Fitting a nanobody to a leucine-rich loop

A loop studded with leucines poses two chemical problems at once. Its greasy side chains need cover from water, while its polar backbone needs hydrogen-bond partners wherever that water is displaced. The site on this target, a DUF1059 domain-containing protein from Chloroflexota, combines such a loop with a second loop and neighboring helices. All structures and outcomes here come from comparing computer predictions, not from measurements.

Target sequence: MVRFVRCNALLSLALDASGKGCRYVAKGDSDDDVLKDMSSHLESVHGVDPSGQKETILASTKTHGS

Starting nanobody: QVQLVETGGGSVQAGDSLTLSCAASERLSDDFIEGWYRQVPGKEREPVAALSIRTGIPNYADSVEGRFTISRDNAKNTMYLRMSSLKPEDTAVYYCAANGLLAHHHLYQYWGQGTQVTVSS

Modelled complex:
Amino acid sequence: MVRFVRCNALLSLALDASGKGCRYVAKGDSDDDVLKDMSSHLESVHGVDPSGQKETILASTKTHGS
Amino acid sequence: QVQLVETGGGSVQAGDSLTLSCAASERLSDDFIEGWYRQVPGKEREPVAALSIRTGIPNYADSVEGRFTISRDNAKNTMYLRMSSLKPEDTAVYYCAANGLLAHHHLYQYWGQGTQVTVSS
Repeated sequence: MVRFVRCNALLSLALDASGKGCRYVAKGDSDDDVLKDMSSHLESVHGVDPSGQKETILASTKTHGS
Repeated sequence: QVQLVETGGGSVQAGDSLTLSCAASERLSDDFIEGWYRQVPGKEREPVAALSIRTGIPNYADSVEGRFTISRDNAKNTMYLRMSSLKPEDTAVYYCAANGLLAHHHLYQYWGQGTQVTVSS
């Protein structure tokens, strides 16, 4: 079962390197994998500290096909 | 609660420069991004530029890259958009906005009221 979260569900104003709305999707077989993936993306790409935001990220996480 | 106030809008001629300011009522934390967005009547609001408060790294829409510069004075808690080589196509209402990660199901997204920029040919 694939779990995922979209960056623009968390930060709708975040832009990618081309100045477009960020379309990144973190995916994984578990919520821990999704959290790790999205936390790394937020920090490295948008310069946003994801510490303490586990509930926020997981609240926006969905099962593939939902 | 954070308030954002834009200043610096106005009417100019094509080729002119204009600098917009966005003052925040409180210090924004390092987990926020700030940006400028613009809207032409009848069209959807579009991104212009965004800045990570923590890293200072900017991103620009293709249509303004090389002409506009976003910057921030952390001591004044104020973001700027320096617009040069203005074109009639840049005519819009410009909004500043700040976006932080949601805490406990609350979205941390703040918007200014907007400032008009008009560029005549």

Numbering runs sequentially along each chain rather than by an antibody scheme. At the start, the nanobody surrounds target Leu13 with Tyr37 and Trp111 of its framework, Ile33 of its first binding loop (CDR1), and Asn99 and Gln109 of CDR3. CDR2 reaches target Gly47. Each step applies script-chosen mutations to the current lead, the best design so far.

The first step is F32A/I57K/L107V, one mutation in each CDR. None of the old residues holds a steady contact with the target. Predicted affinity rises, and this becomes the current lead. Ala32 grazes target Val48, Lys57 hydrogen-bonds to the backbone of target Val45, and Val107 rests against target Leu10. Binder Leu101 trades target Leu42 and Val48 for Leu10, while binder His105 picks up target Thr56 and Ala59. The wider footprint probably helps, though no single mutation can take the credit.

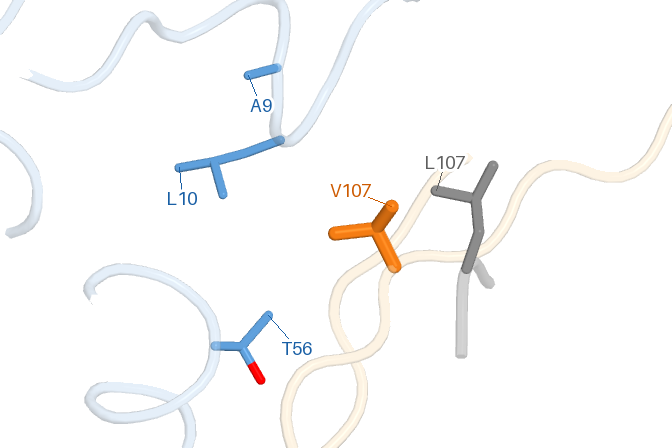
L107V near target Ala9, Leu10 and Thr56, with the old side chain gray, the new one orange and target residues blue. Only one of the repeated predictions is pictured each time, with dashes for its possible hydrogen bonds; the discussion ignores those that don't recur across predictions.

Next comes G100I/L101M in CDR3, where Gly100 brushes target Leu11 and Leu101 lies against target Leu10, Leu11 and Gln53. The pair ranks worse and is dropped. Met101 keeps the same partners, Ile100 finds no steady one, and binder Arg54 loses its hydrogen bond to target Gly47. A branched residue in place of glycine may constrain the loop without adding useful contact.

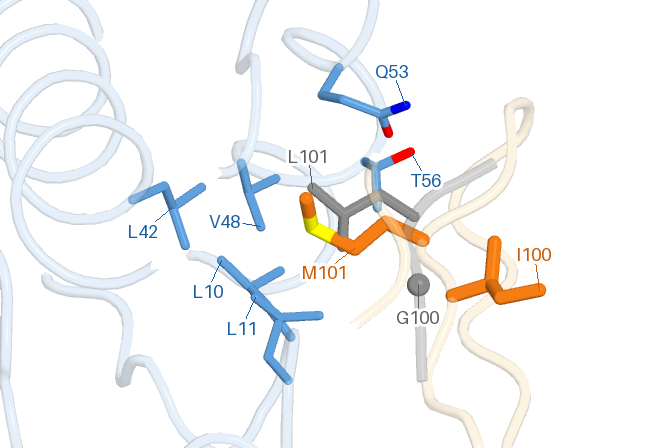
G100I/L101M beside target Leu10, Leu11 and Gln53.

I33L/R54Y/N99H alters all three loops. Ile33 touches target Leu13 and Ala14, and Arg54 bonds to the backbone of target Gly47. Asn99 sits against target Leu11 and Leu13 while bonding to the backbone of Ser12 and Leu13. Predicted affinity falls sharply. The nanobody cannot be placed reliably, so there are no new contacts to read. Losing the compact amide at 99 is one plausible cause.

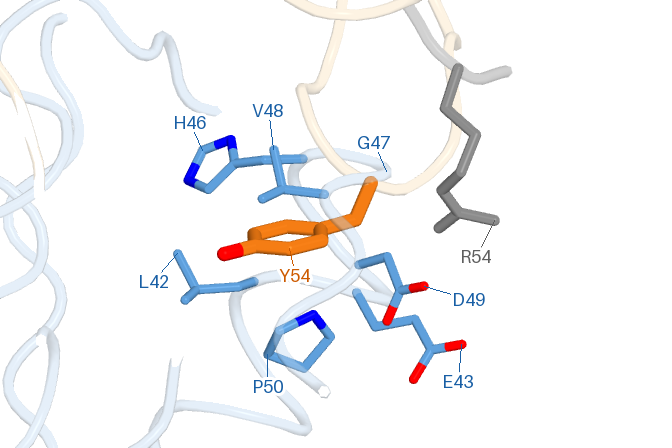
R54Y laid onto the earlier design's pose, near target Glu43, Gly47 and Asp49.

In D31V/R54Y/H106G, the arginine is replaced along with two peripheral residues: CDR1's Asp31 skims target Val48, Asp49 and Gln53, and CDR3's His106 skims target Thr56. This variant underperforms badly in silico. Again no dependable pose emerges, which leaves the cause unresolved.

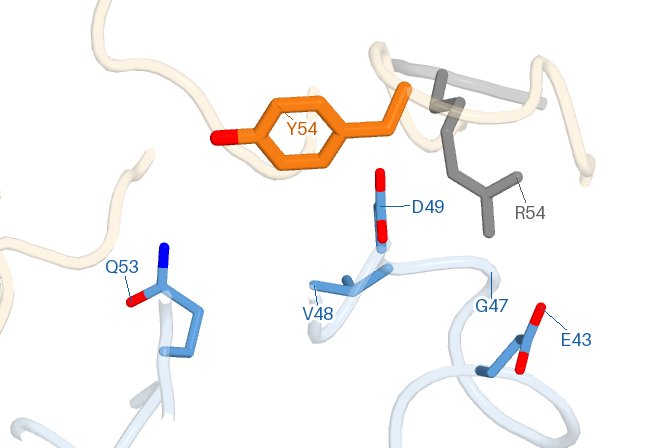
R54Y with target Glu43, Gly47, Val48 and Asp49.

L101T/H104N/H106S puts small polar residues into CDR3. Leu101 covers target Leu10, Leu11 and Gln53, whereas both histidines only graze target Thr56. The result ranks far worse, with no trustworthy placement on the target. Threonine may be too short and polar to cover the target's leucines, although the histidine replacements could also matter.

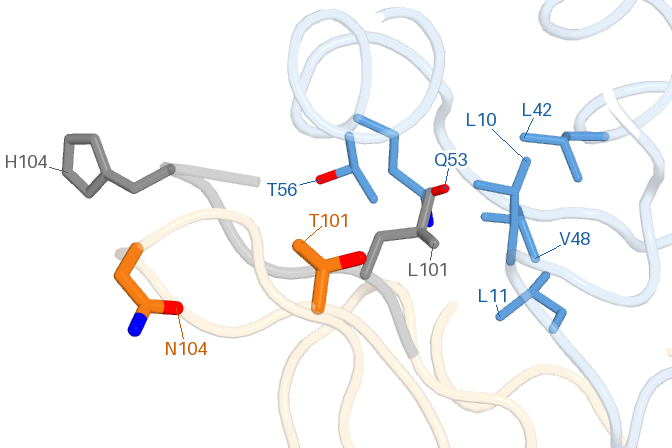
L101T/H104N near target Leu10, Leu11, Gln53 and Thr56.

R54Y/T55N stays within CDR2, where Arg54 bonds to the backbone of target Gly47 and Thr55 lightly touches the same residue. Predicted affinity falls steeply. Tyr54 lies against target Gly47 and Asp49, Asn55 also meets that glycine, and more packing appears elsewhere, but the hydrogen bond from position 54 is gone. In this version of the loop, extra contact may not repay leaving a backbone group without its partner.

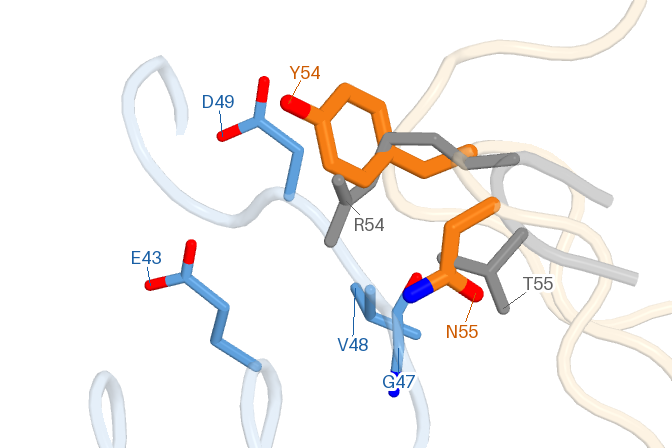
R54Y/T55N beside target Glu43, Gly47, Val48 and Asp49.

Back in CDR3, L102H/A103T changes a leucine whose backbone bonds to target Thr56 and an alanine that brushes target Gln53 and Thr56. The ranking is essentially unchanged, so the current lead stays. His102 makes the same bond, Thr103 grazes target Gln53, and binder His105 loses target Ala59. A contact made through the main chain can plausibly survive a very different side chain.

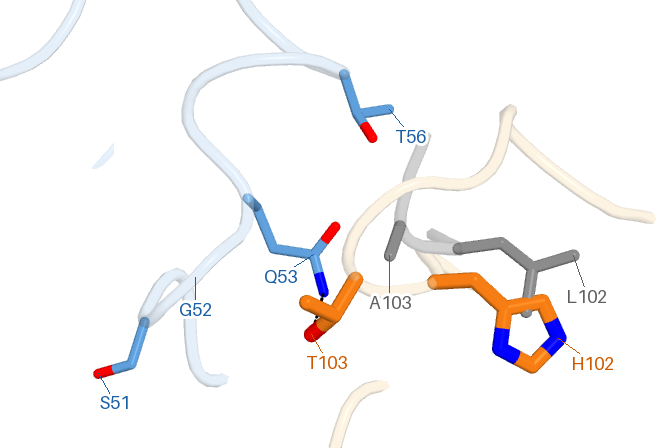
L102H/A103T near target Ser51, Gly52, Gln53 and Thr56.

I33Q/N99A replaces the isoleucine against target Leu13 and Ala14 and the asparagine bonded to the target backbone at Ser12 and Leu13. It ranks far worse, and its position on the target is uncertain. Alanine has no side-chain hydrogen bonds to offer, and glutamine brings polarity to a greasy contact. Either could explain the loss.

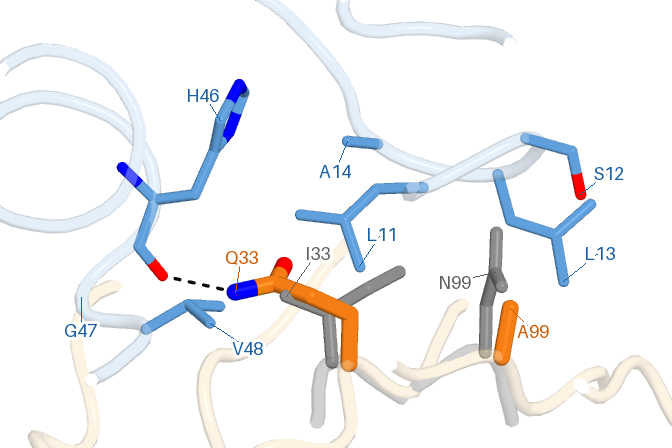
I33Q/N99A with target Leu11, Ser12, Leu13 and Ala14.

With L102G/A103G, glycines replace Leu102, backbone-bonded to target Thr56, and Ala103, in light contact with target Gln53 and Thr56. The variant outperforms the current lead in silico and takes its place. Gly102 only brushes target Gln53, but the backbone of Gly103 now bonds to both target Gln53 and Thr56. Binder His105 gives up target Ala59. Glycine allows backbone angles that other residues resist, which may let this stretch turn its peptide groups toward the target.

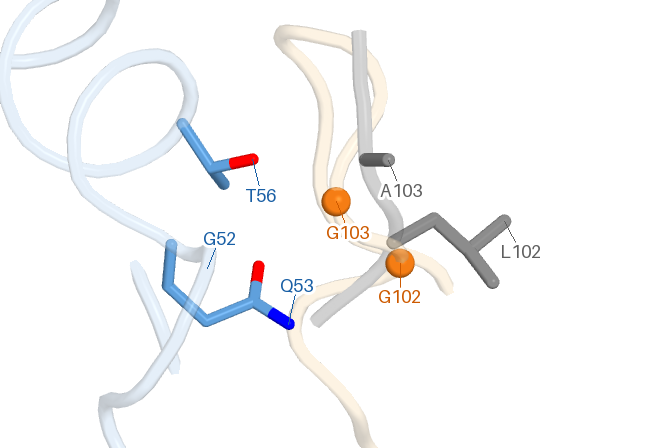
L102G/A103G beside target Gly52, Gln53 and Thr56.

D31V/H106G/Q109H follows. In the updated lead, Asp31 hydrogen-bonds to target Gln53, His106 grazes target Thr56, and Gln109 bonds to target Ser12 while touching Leu13. Predicted affinity falls. Val31 has no steady partner, Gly106 still grazes the threonine, and His109 holds target Ser12 but leaves Leu13. Binder Tyr37 also loses its bond to the target Leu13 backbone. These losses seem to outweigh new CDR1 packing against target Leu11 and Val48.

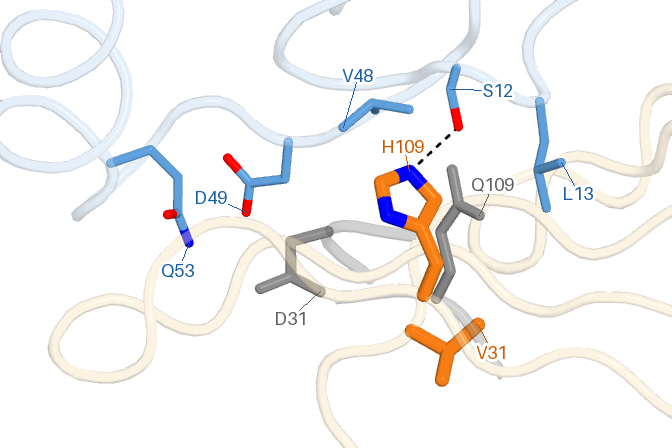
D31V/Q109H with target Ser12, Leu13, Asp49 and Gln53.

G103A/Q109K changes the glycine bonded to target Gln53 and Thr56 and the glutamine at target Ser12 and Leu13. This pair underperforms in silico. Lys109 retains both partners, whereas Ala103 loses steady contact and binder His105 no longer bonds to target Thr56. That pattern suggests the added methyl disturbs the loop, though lysine's charge may contribute.

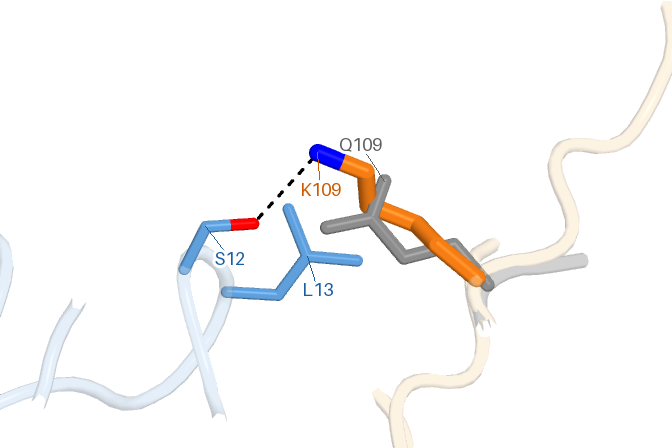
Q109K next to target Ser12 and Leu13.

The next step is D31V/R54Y/N99D. Asp31 bonds to target Gln53, Arg54 now forms a salt bridge with target Glu43 and touches Asp49, and Asn99 holds the backbone of the target's leucine loop. The design ranks far worse. Val31 disengages, and Tyr54 lies on target Val48 and Asp49 without the salt bridge. Asp99 keeps the old contacts and even adds a bond to target Ser12, but the bonds from binder Tyr37 and His105 disappear. Burying a charge among leucines may cost more than hydrogen bonding returns.

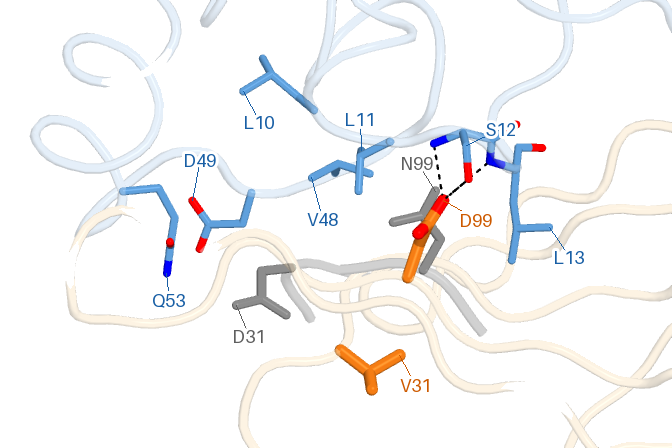
D31V/N99D near target Leu11, Ser12, Leu13 and Gln53.

D31V/N99D replaces the same partners of target Gln53 and the leucine loop while keeping binder Arg54. Predicted affinity again falls a long way, so the drop does not require R54Y. Val31 makes no lasting contact, Asp99 keeps asparagine's partners, and the same bonds from binder Tyr37 and His105 vanish. Since D31V earlier appeared in a milder loss, suspicion leans toward the charge at 99, although N99D is never tested alone.

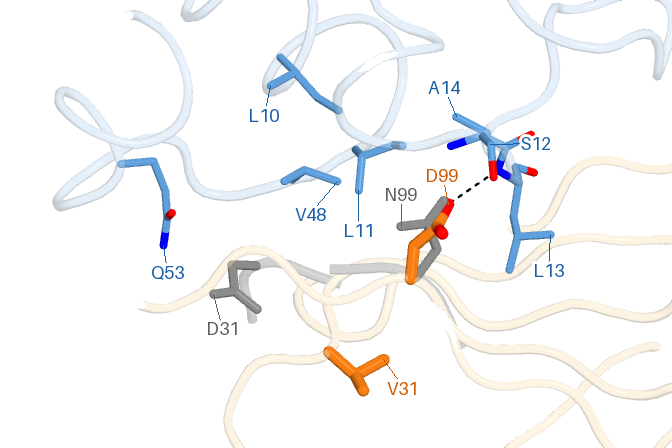
D31V/N99D with target Leu10 through Ala14, Val48 and Gln53.

I33M/A50Y changes Ile33, against target Leu13 and Ala14, and CDR2's Ala50, against target Leu15. In silico, it underperforms by a wide margin. Met33 extends its reach to target Leu11 and His46, and Tyr50 spans target Leu13 to Leu15, bonding to His46 and the Leu15 backbone. Meanwhile, binder Asn59 and His105 lose their bonds to target Asp16 and Thr56, and binder Gln109 leaves target Leu13. The new side chains may win their own contacts by nudging the rest of the interface out of place.

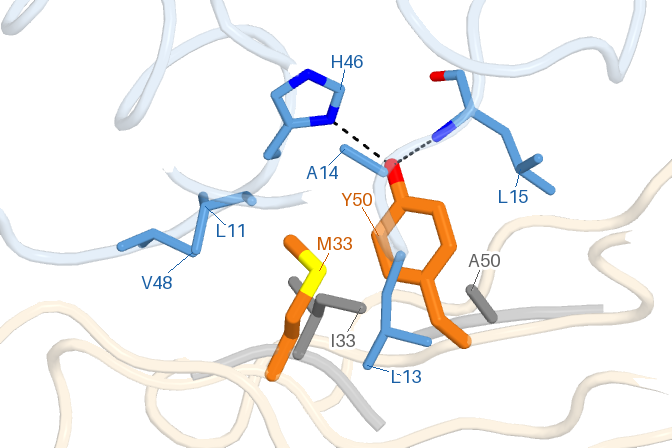
I33M/A50Y beside target Leu13, Ala14, Leu15 and His46.

A32Y/N99R enlarges Ala32, which just reaches target Val48, and Asn99, which nestles against target Leu11 to Leu13. The variant ranks far worse and yields no reliable pose. Arginine is probably too long and charged for asparagine's place, and the ring at 32 could add crowding.

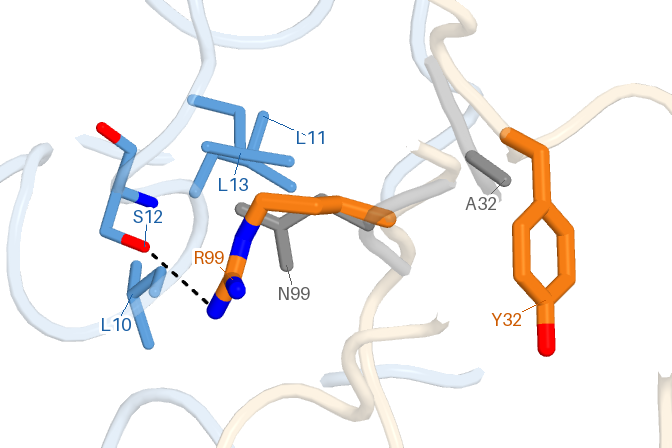
A32Y/N99R with target Leu10, Leu11, Ser12 and Leu13.

S52G/R54Y returns to CDR2. Ser52 touches target Gly47 and bonds to its backbone, while Arg54 pairs with target Glu43 and contacts Asp49. Predicted affinity rises, and both mutations are kept. Gly52 bonds backbone to backbone with target His46, and binder Tyr54 and Thr55 do likewise with target Gly47. The tyrosine also rests on target Val48 and Asp49. The salt bridge goes, as do binder Ile33's contact with target Ala14 and binder Asn59's bond to target Asp16. Every earlier R54Y variant retains Ser52 and ranks far worse, so glycine may permit a close backbone approach that accommodates tyrosine. Neither mutation is tested alone.

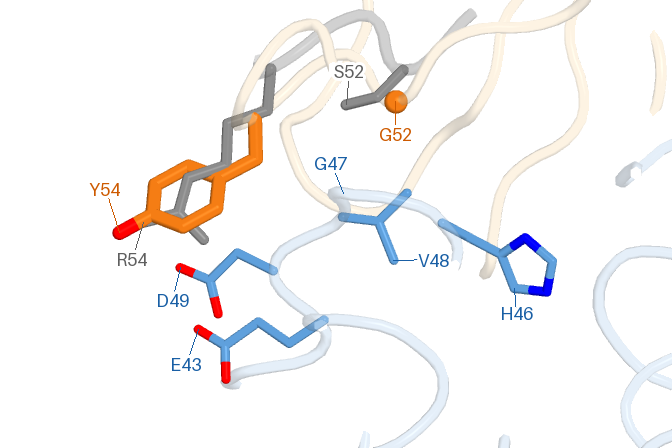
S52G/R54Y near target His46, Gly47, Val48 and Asp49.

This design is the overall best. It carries F32A/S52G/R54Y/I57K/L102G/A103G/L107V, ranks far better than the starting nanobody and has a confidently predicted interface.

Final sequence: QVQLVETGGGSVQAGDSLTLSCAASERLSDDAIEGWYRQVPGKEREPVAALGIYTGKPNYADSVEGRFTISRDNAKNTMYLRMSSLKPEDTAVYYCAANGLGGHHHVYQYWGQGTQVTVSS

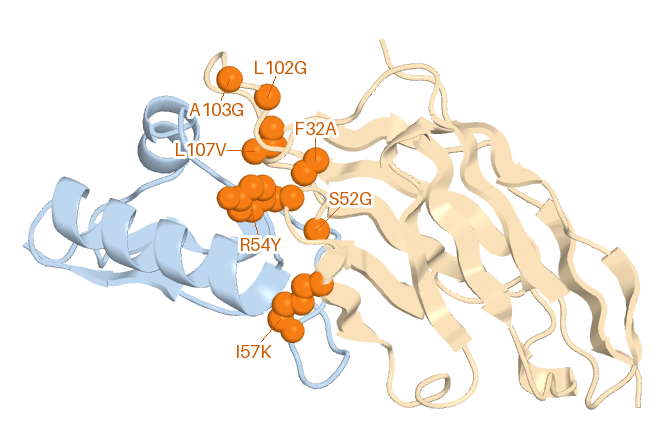
The final complex, with the target pale blue, the binder pale orange and side chains that differ from the start as orange spheres.

The predictions favor a binder that covers the target's leucines while satisfying the backbone around them. Binder Ile33, Tyr37, Gln109 and Trp111 enclose target Leu13, binder Pro47 and Asn59 meet target Leu15, and aliphatic Leu101 and Val107 of the binder cover target Leu10. At binder position 99, a small neutral amide appears best: every variant replacing asparagine ranks far worse, though always alongside other mutations.

Around that core, the favored design relies on main-chain hydrogen bonds, with binder Gly52 and Tyr54 facing target His46 and Gly47, and binder Gly102, Gly103 and His105 running past target Gln53 and Thr56. It also keeps a polar partner for target Gln53 in binder Asp31. The predictions argue against combinations that put charge or bulk at binder position 99, polar residues at 33 or 101, valine at 31, or large side chains at 50 or 100. On this site, added packing tends to rank worse when it comes at the expense of hydrogen bonds to the backbone.